# Substitutions in a nanobody against a Vogesella hydrogenase

Target, a hydrogenase sequence from Vogesella: MQSYIPTFDSVALRLDALGYSQTDAAKLDALAAEHPQLVLMLNADPHQHPEVADNAIIVPEVLKSLPGATPHVCWADPAASRTLASRFGVLKYPALVFLRGGQYTGVIVGLMDWPDVVHRFAELLAAPSRRPPSVGIPVTSPTSGACQ

Starting nanobody, numbered sequentially along its chain: QVQLVESGGGLVQPGGSLRLSCAASGFPFKFYAMNWVRQPPGKGLEWVSGIRGLYGSTTYADSVEGRFTIIRDNDKKMVYLQMTSLKTEDTAVYYCAKDKKIGRWRLGNLDALVSEGQGTQVTVSS

Predicted structure:
């Protein structure tokens, strides 16, 4: 018998129950302006990418293990995720895009071993802004930081 | 360090039942898929069943589906294999195995597993 794979609708119900807000390309900039630290969950159809369902469990559990961290978590349905993935240079699902002050600070693509995902979350929540990797040019300091 | 300790094996007649137990420690148990594998006399390892940690979904080898049930208790860090309608071909040493990574959805690949215990012998004979 095959393993149960949840539908995206069931994943979305779990994300809604966690209080995570749904977003898309039209809403993201306003949401990012409202929340200094934002984690954006990019999703795909779980039948194609079953690991998408795991992030709905992993993200809240990682945040429980980092009690000083209080980012706002938002998520995009599969269609919205395809548009947003292009903006952030994301080529693989699932993905977690980290934004600070509305600017990209990094991404977690796919799943990793538990100690690694906790460490990477903490690292990205503290990271400075940088360009997404689509052009390969690293951002060593944000433009706003140049003012002082 | 990872430790997996199997128990509950024994001698049983065909058609009988047994429940195997696996006590796990040394890793954040609830995030990893857990599996039972077995080694019949004179044969290599074969995968029997697995259970995902995060969503708890189960999967079974064709030869045991409908007869065996894998169960986990995350609070006690235990995995069980409830076996019913046992056949002589179920005779084997049974091992508990941890998946190497969290979030594994496609179970059944022996290369993805870590087994640390001595196993528990199940013998099905008249």
């Amino acid at each position: 018998m095959q393993s149960y794979i949840p539908t995206f609708d069931s994943v979305a119900l779990r994300l809604d129950a966690l209080g995570y807000s749904q977003t898309d390309a039209a809403k993201l900039d306003a949401l990012a302006a409202e929340h200094p630290q934002l984690v954006l969950m990019l999703n795909a159809d779980p039948h194609q990418h079953p690991e998408v369902a795991d992030n709905a469990i992993i993200v809240p559990e990682v945040l429980k293990s980092l009690p000083g961290a209080t980012p706002h978590v938002c998520w995009a349905d599969p269609a919205a995720s395809r548009t947003l993935a292009s903006r952030f240079g994301v080529l693989k699902y699932p993905a977690l895009v980290f934004l600070r002050g509305g600017q990209y600070t990094g991404v977690i693509v796919g799943l990793m071993d538990w100690p690694d995902v906790v460490h990477r979350f903490a690292e990205l929540l503290a990271a400075p802004s940088r360009r997404p990797p689509s052009v390969g040019i690293p951002v060593t300091s944000p433009t706003s930081g140049a003012c002082q | 360090q990872v430790q997996l300790v199997e128990s509950g094996g024994g001698l049983v007649q065909p058609g009988g039942s047994l429940r195997l137990s696996c006590a796990a420690s040394g890793f954040p148990f609830k995030f990893y898929a857990m599996n039972w594998v077995r080694q019949p006399p004179g044969k290599g390892l074969e995968w029997v069943s697995g259970i995902r940690g995060l969503y708890g979904s189960t999967t079974y080898a064709d030869s045991v589906e409908g007869r065996f049930t894998i169960i986990r208790d995350n609070d006690k860090k235990m995995v069980y294999l409830q076996m019913t309608s046992l056949k002589t071909e179920d005779t084997a040493v049974y091992y508990c195995a941890k998946d190497k990574k969290i979030g594994r959805w496609r179970l059944g690949n022996l290369d993805a597993l870590v087994s640390e215990g001595q196993g528990t012998q199940v013998t099905v004979s008249s």

Every structure and every change in binding here is computed, not measured.

## Round 1: Ser57Val

Binder Ser57 only grazes target Tyr4. Does Ser57Val leave the predicted affinity unchanged?

No, it rises sharply. Val57 packs against target Tyr4, probably because its methyl groups suit an aromatic ring better than a hydroxyl does. This variant becomes the reference, the best design so far, on which we build.

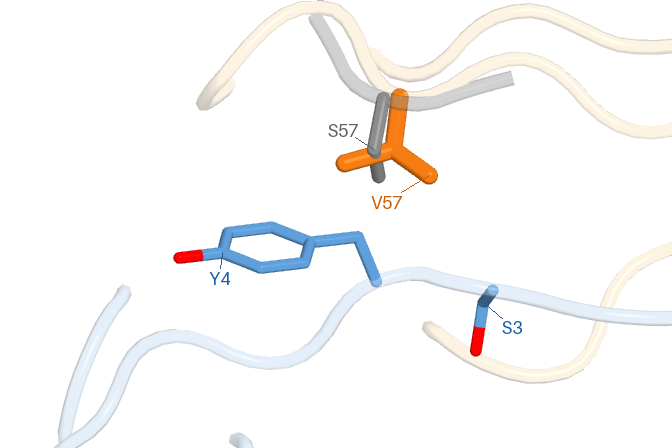
Ser57Val beside target Ser3 and Tyr4, with the old side chain gray, the new one orange and target residues blue. Here and below, any dashes link polar atoms that lie close in one sampled model; the text goes by what most predictions agree on, which may be fewer bonds.

## Round 2: Lys101Val

Binder Lys101 just brushes target Asp113. Which direction does predicted binding move with Lys101Val?

Upward, and we keep the substitution. Val101 rests against target Leu111 and Met112, binder Ile102 gains a backbone-to-backbone hydrogen bond with Met112, and binder Tyr32 engages target Trp114. A compact nonpolar side chain seems to seat the loop better.

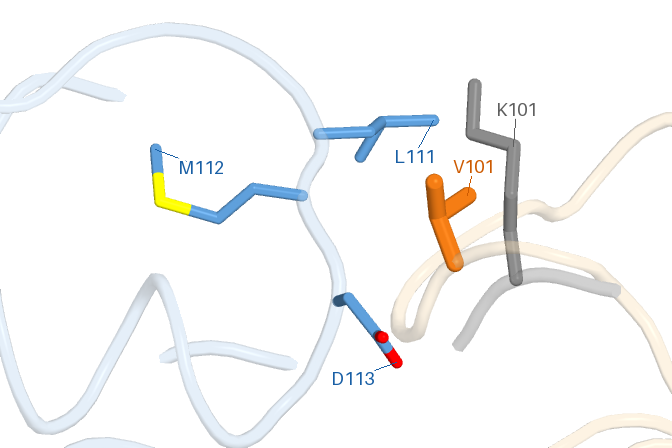
Lys101Val with target Leu111, Met112 and Asp113.

## Round 3: Phe31Ile

Binder Phe31 lies against target Glu61 and Trp114. Which way does the predicted affinity for the target move with Phe31Ile?

Steeply downward, so Phe31 stays. The variant cannot be placed reliably on the target, leaving no contacts to interpret. Isoleucine is also hydrophobic, but may be unable to imitate a flat ring.

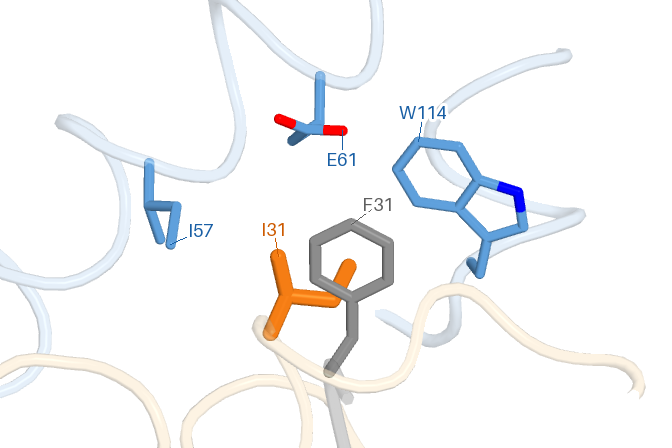
Phe31Ile with target Ile57, Glu61 and Trp114.

## Round 4: Val101Leu

Binder Val101 touches target Leu111 and Met112. Is the Val101Leu variant predicted to be a stronger binder than the reference, or a weaker one?

A weaker one, and we set it aside. Leu101 keeps both contacts and also reaches target Asp113. Extra contact need not help: the longer hydrocarbon may crowd a carboxylate that prefers water.

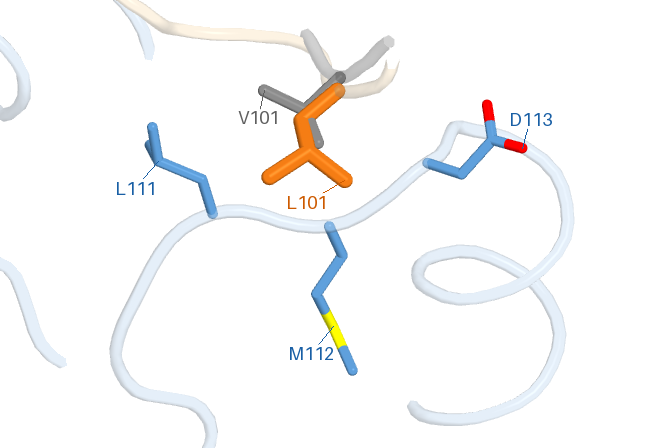
Val101Leu with target Leu111, Met112 and Asp113.

## Round 5: Tyr32Lys and Ile102Val

Binder Tyr32 hydrogen-bonds to target Asp113 and the backbone of Trp114, against which it also packs. Binder Ile102 touches target Ile58 and Trp114 and bonds to the Met112 backbone. How do Tyr32Lys and Ile102Val together alter the modelled interaction?

It is greatly diminished, and neither is kept. No dependable binding arrangement emerges. Losing a ring and shortening a hydrophobic side chain could both loosen packing around Trp114, but we cannot separate their effects.

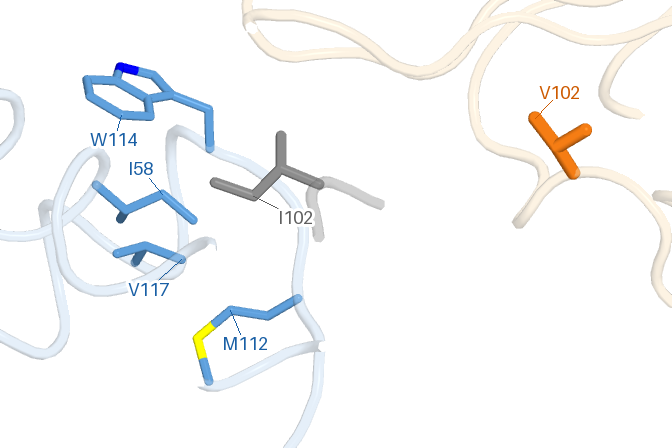
Ile102Val, with the variant laid onto the earlier design's pose, beside target Ile58, Met112, Trp114 and Val117.

## Round 6: Trp105Val

Binder Trp105 spans target Ile5, Pro6, Pro50, Glu51 and Asp54, hydrogen-bonding to Asp54 and the Pro50 backbone. Does Trp105Val leave the predicted affinity intact?

No, it drops heavily, so Trp105 stays. Val105 reaches only Pro50 and Glu51 and makes neither hydrogen bond. Valine is presumably too small to cover this surface.

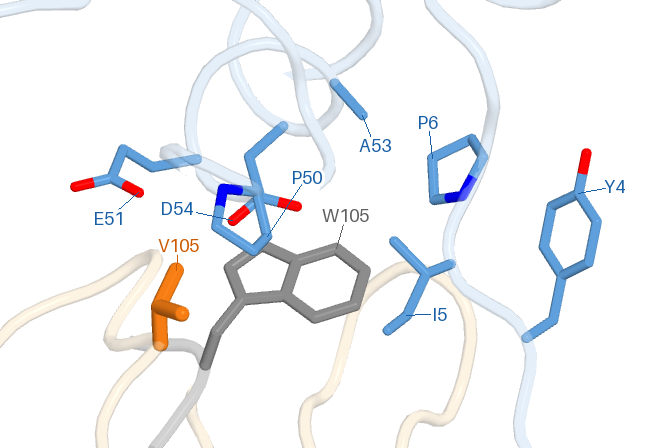
Trp105Val with target Tyr4, Ile5, Pro6, Pro50, Glu51, Ala53 and Asp54.

## Round 7: Phe31Tyr

Return to binder Phe31, beside target Glu61 and Trp114. Which direction does computed binding move with Phe31Tyr?

Far downward, and the reference stands. The variant's placement is uncertain, so contacts offer no explanation. Since tyrosine adds only a hydroxyl, the site may lack room for it or bury it without a partner.

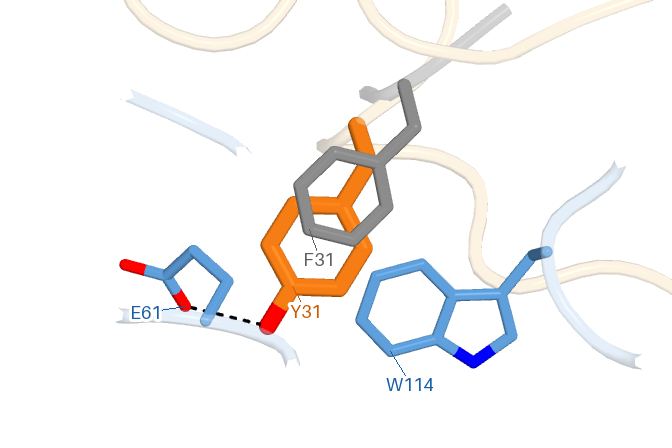
Phe31Tyr with target Glu61 and Trp114.

## Round 8: Pro28Lys and Ala112Asn

Binder Pro28 leans on target Trp114, while binder Ala112 has no lasting contact with the target. Where does the predicted affinity go with Pro28Lys and Ala112Asn?

Upward, and both join the reference. Lys28 still touches Trp114, Asn112 remains unengaged, and binder Val57 gives up a contact with target Ser3. The contacts do not explain the gain, and neither substitution can take the credit alone.

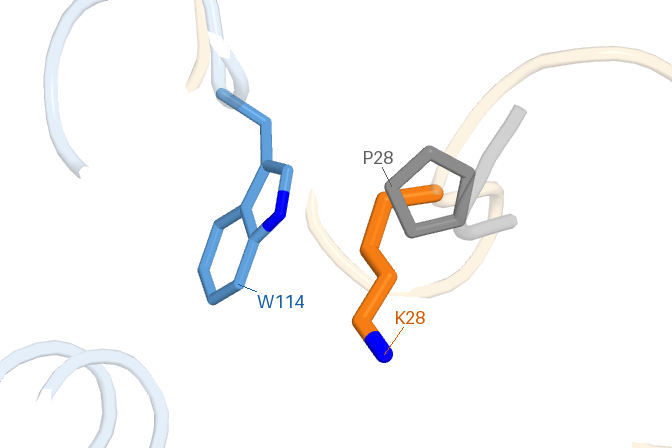
Pro28Lys with target Trp114.

## Round 9: Tyr55Ile and Trp105Asp

Binder Tyr55 covers target Pro6, Ala53 and Ile57 and hydrogen-bonds to the Ala53 backbone. Binder Trp105 occupies the adjoining patch, including target Glu51 and Asp54. Should we expect a stronger or a weaker binder from Tyr55Ile with Trp105Asp?

A much weaker one is predicted, and both are dropped. The modelled complex is too uncertain to read. Two large rings are gone, and aspartate may also be repelled by the acidic patch.

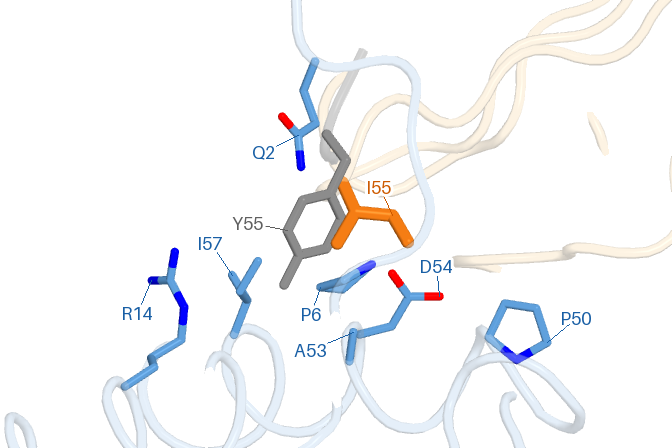
Tyr55Ile with target Gln2, Pro6, Arg14, Pro50, Ala53, Asp54 and Ile57.

## Round 10: Val101Thr

Binder Val101 sits on target Leu111 and Met112. How does Val101Thr alter the predicted interaction?

It is sharply diminished, so valine stays. Thr101 holds no steady contact, and binder Ile102 loses its backbone bond to Met112. Threonine has nearly valine's shape, which suggests that its polarity is the problem here.

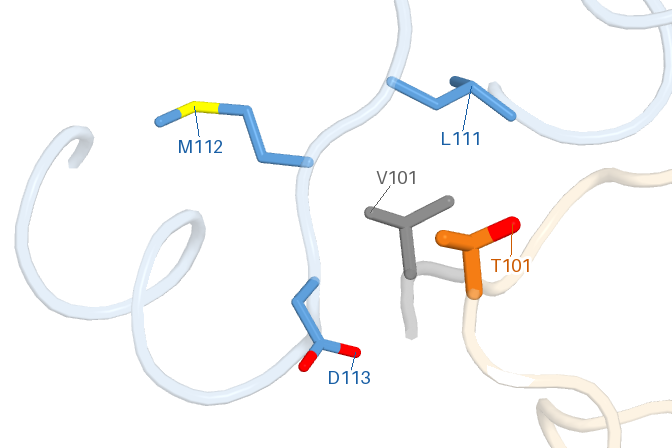
Val101Thr with target Leu111, Met112 and Asp113.

## Round 11: Val101Phe

Start again from binder Val101 against target Leu111 and Met112. Does the computed affinity hold steady with Val101Phe?

No, it falls a long way, and the reference stands. Phe101 merely skims target Asp113, the Ile102 backbone bond disappears, and binder Arg104 leaves Leu111. The ring is hydrophobic but probably too bulky.

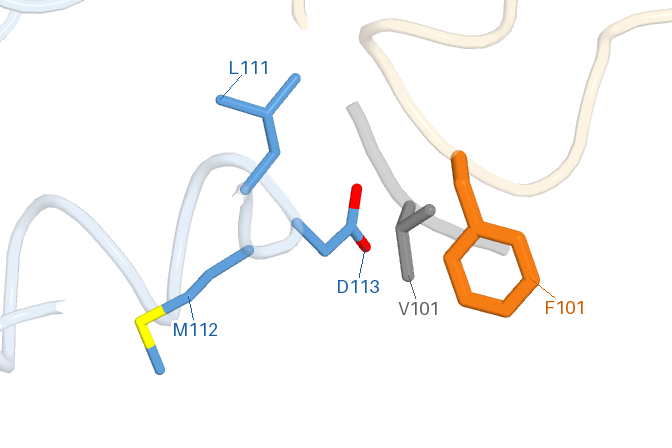
Val101Phe with target Leu111, Met112 and Asp113.

## Round 12: Trp105His

Binder Trp105 bridges target Ile5 and Pro6 and the helical residues Pro50, Glu51 and Asp54. Which direction does predicted binding move with Trp105His?

Strongly downward, so we retain tryptophan. His105 touches only Pro50, without either hydrogen bond. An aromatic ring is apparently not enough without the indole's reach.

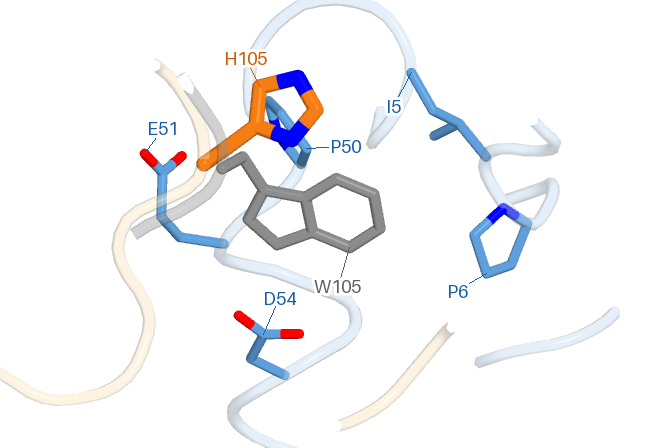
Trp105His with target Ile5, Pro6, Pro50, Glu51 and Asp54.

## Round 13: Val101Lys

Val101Lys restores the binder's starting residue where valine meets target Leu111 and Met112. Which way does the expected affinity move?

Downward, and valine remains. Lys101 finds no stable partner, and binder Ile102 loses both its contact with target Ile58 and its backbone bond. This mirrors round 2 and supports the idea that valine positions its neighbour.

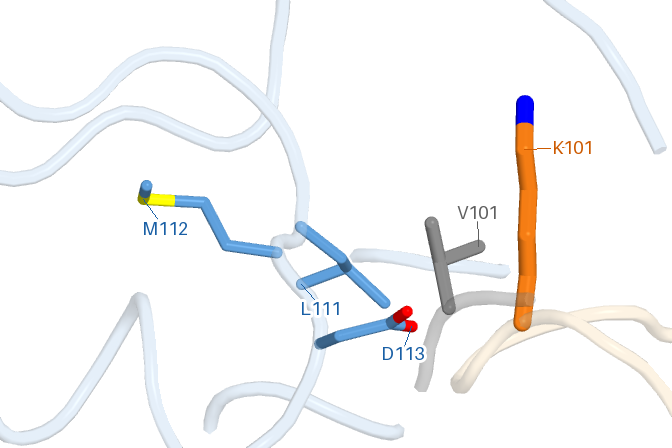
Val101Lys with target Leu111, Met112 and Asp113.

## Round 14: Val101Met

Val101Met puts an unbranched side chain where the binder's valine contacts target Leu111 and Met112. Is the variant modelled as stronger than the reference, or weaker?

Weaker, and it is not kept. Met101 makes no persistent contact, the Ile102 backbone bond is lost, and binder Tyr32 stops packing against target Trp114. A long, flexible chain seems to fit poorly even when nonpolar.

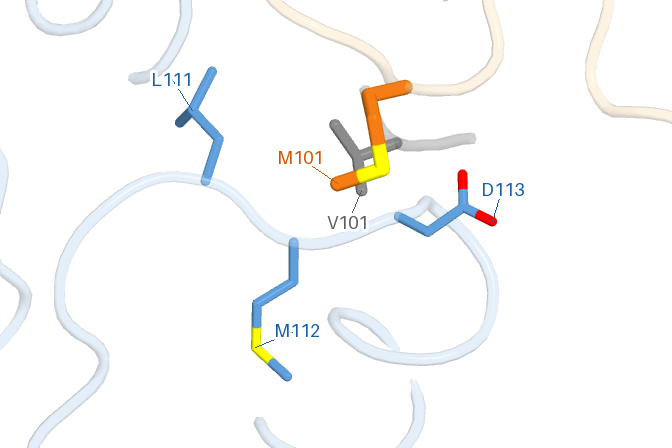
Val101Met with target Leu111, Met112 and Asp113.

## Round 15: Lys28Pro and Val57Thr

Binder Lys28 touches target Trp114, and binder Val57 touches target Tyr4. What do Lys28Pro and Val57Thr do to the predicted interaction?

They diminish it, so neither goes forward. Pro28 still meets Trp114, Thr57 packs against target Ser3 instead of Tyr4, and binder Trp105 loses its hydrogen bonds. Those shifts may explain the decline, but either substitution could be responsible.

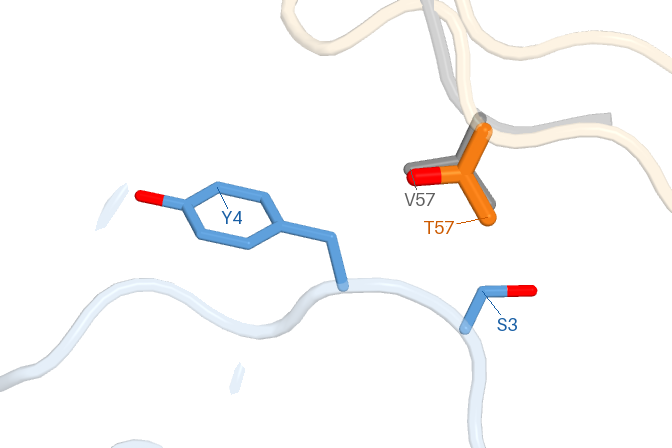
Val57Thr with target Ser3 and Tyr4.

## Round 16: Thr59Ile and Lys98Val

Binder Thr59 has no regular contact with the target, and binder Lys98 only brushes target Asp113. Do Thr59Ile and Lys98Val leave the predicted affinity intact?

No, it drops steeply, and both are discarded. Ile59 grazes target Tyr4 and Val98 has no steady partner. Meanwhile binder Val101 leaves target Leu111 and Met112, and the Ile102 backbone bond breaks. One or both original residues may support that loop indirectly.

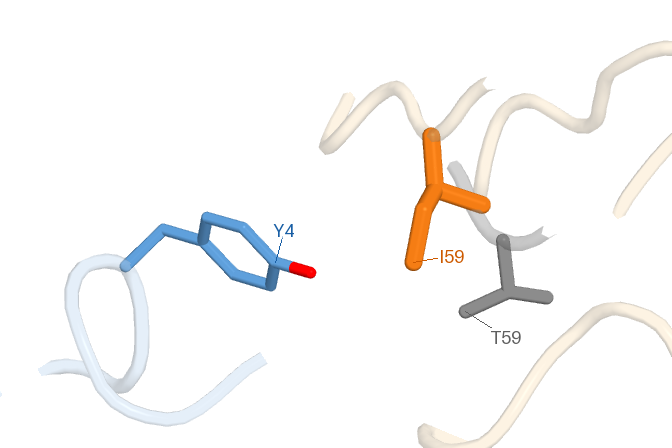
Thr59Ile with target Tyr4.

## Round 17: Tyr55Asp

Binder Tyr55 lies across target Pro6, Ala53 and Ile57, bonding to the Ala53 backbone. Which direction does modelled binding move with Tyr55Asp?

Sharply downward, so Tyr55 stays. Asp55 keeps none of those contacts, and binder Trp105 no longer packs against target Asp54. A short carboxylate is probably a poor match for a nonpolar patch beside an acid.

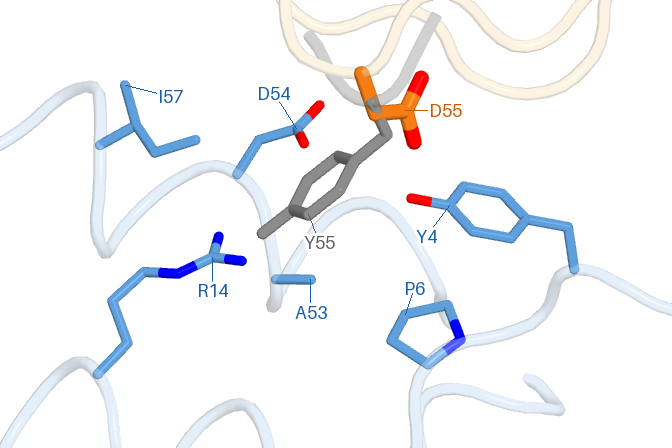
Tyr55Asp with target Tyr4, Pro6, Arg14, Ala53, Asp54 and Ile57.

## Round 18: Lys28Pro and Val101Ser

Binder Lys28 rests on target Trp114, and binder Val101 on target Leu111 and Met112. Where does the predicted affinity move with Lys28Pro and Val101Ser?

Far downward, leaving the reference unchanged. Pro28 keeps the Trp114 contact, but Ser101 disengages and the Ile102 backbone bond is lost. The resemblance to Val101Thr points toward serine, although this pair does not isolate it.

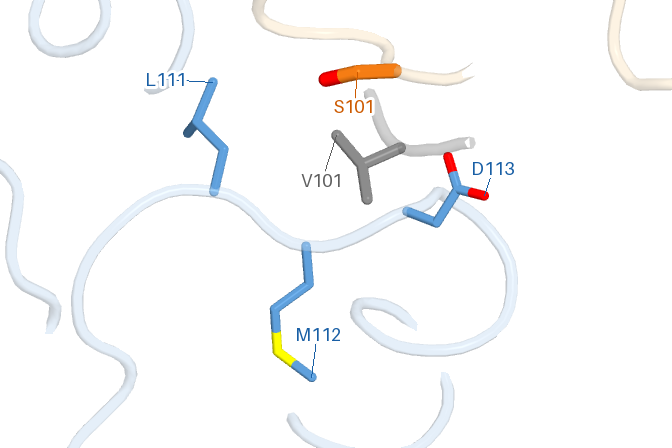
Val101Ser with target Leu111, Met112 and Asp113.

## What this target wants from a binder

The best design is the round 8 variant, carrying Pro28Lys, Ser57Val, Lys101Val and Ala112Asn. It is predicted to bind far better than the start.

Its sequence: QVQLVESGGGLVQPGGSLRLSCAASGFKFKFYAMNWVRQPPGKGLEWVSGIRGLYGVTTYADSVEGRFTIIRDNDKKMVYLQMTSLKTEDTAVYYCAKDKVIGRWRLGNLDNLVSEGQGTQVTVSS

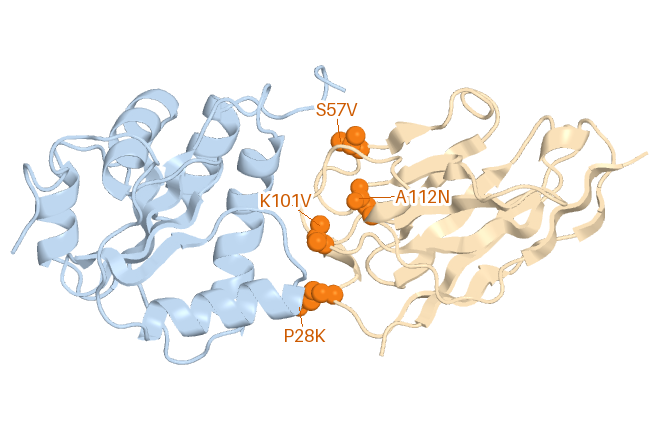
The whole final complex, with the target pale blue, the binder pale orange and side chains that differ from the start as orange spheres.

The predictions favor three aromatic anchors on the binder: Phe31 against target Glu61 and Trp114, Tyr55 across target Pro6, Ala53 and Ile57, and Trp105 reaching from target Ile5 to Asp54. Every replacement tried for them fares much worse, even with another ring. Binder Tyr32 and Ile102 also look worth preserving around target Trp114, though they are tested only together.

They also favor compact, nonpolar valines at binder positions 57 and 101, the first against target Tyr4 and the second against target Leu111 and Met112. At 101, longer, bulkier and more polar side chains all do worse, usually losing the backbone bond between binder Ile102 and target Met112. Binder Lys28 and Asn112 are favored as a pair, for unclear reasons.

Finally, the predictions argue against aspartate at binder position 55, and against treating residues with little contact, such as binder Thr59 and Lys98, as free to change. A salt bridge from binder Lys30 to target Glu61 appears in several variants predicted to bind more weakly, so it seems a poor trade for a well-seated loop at binder positions 101 and 102.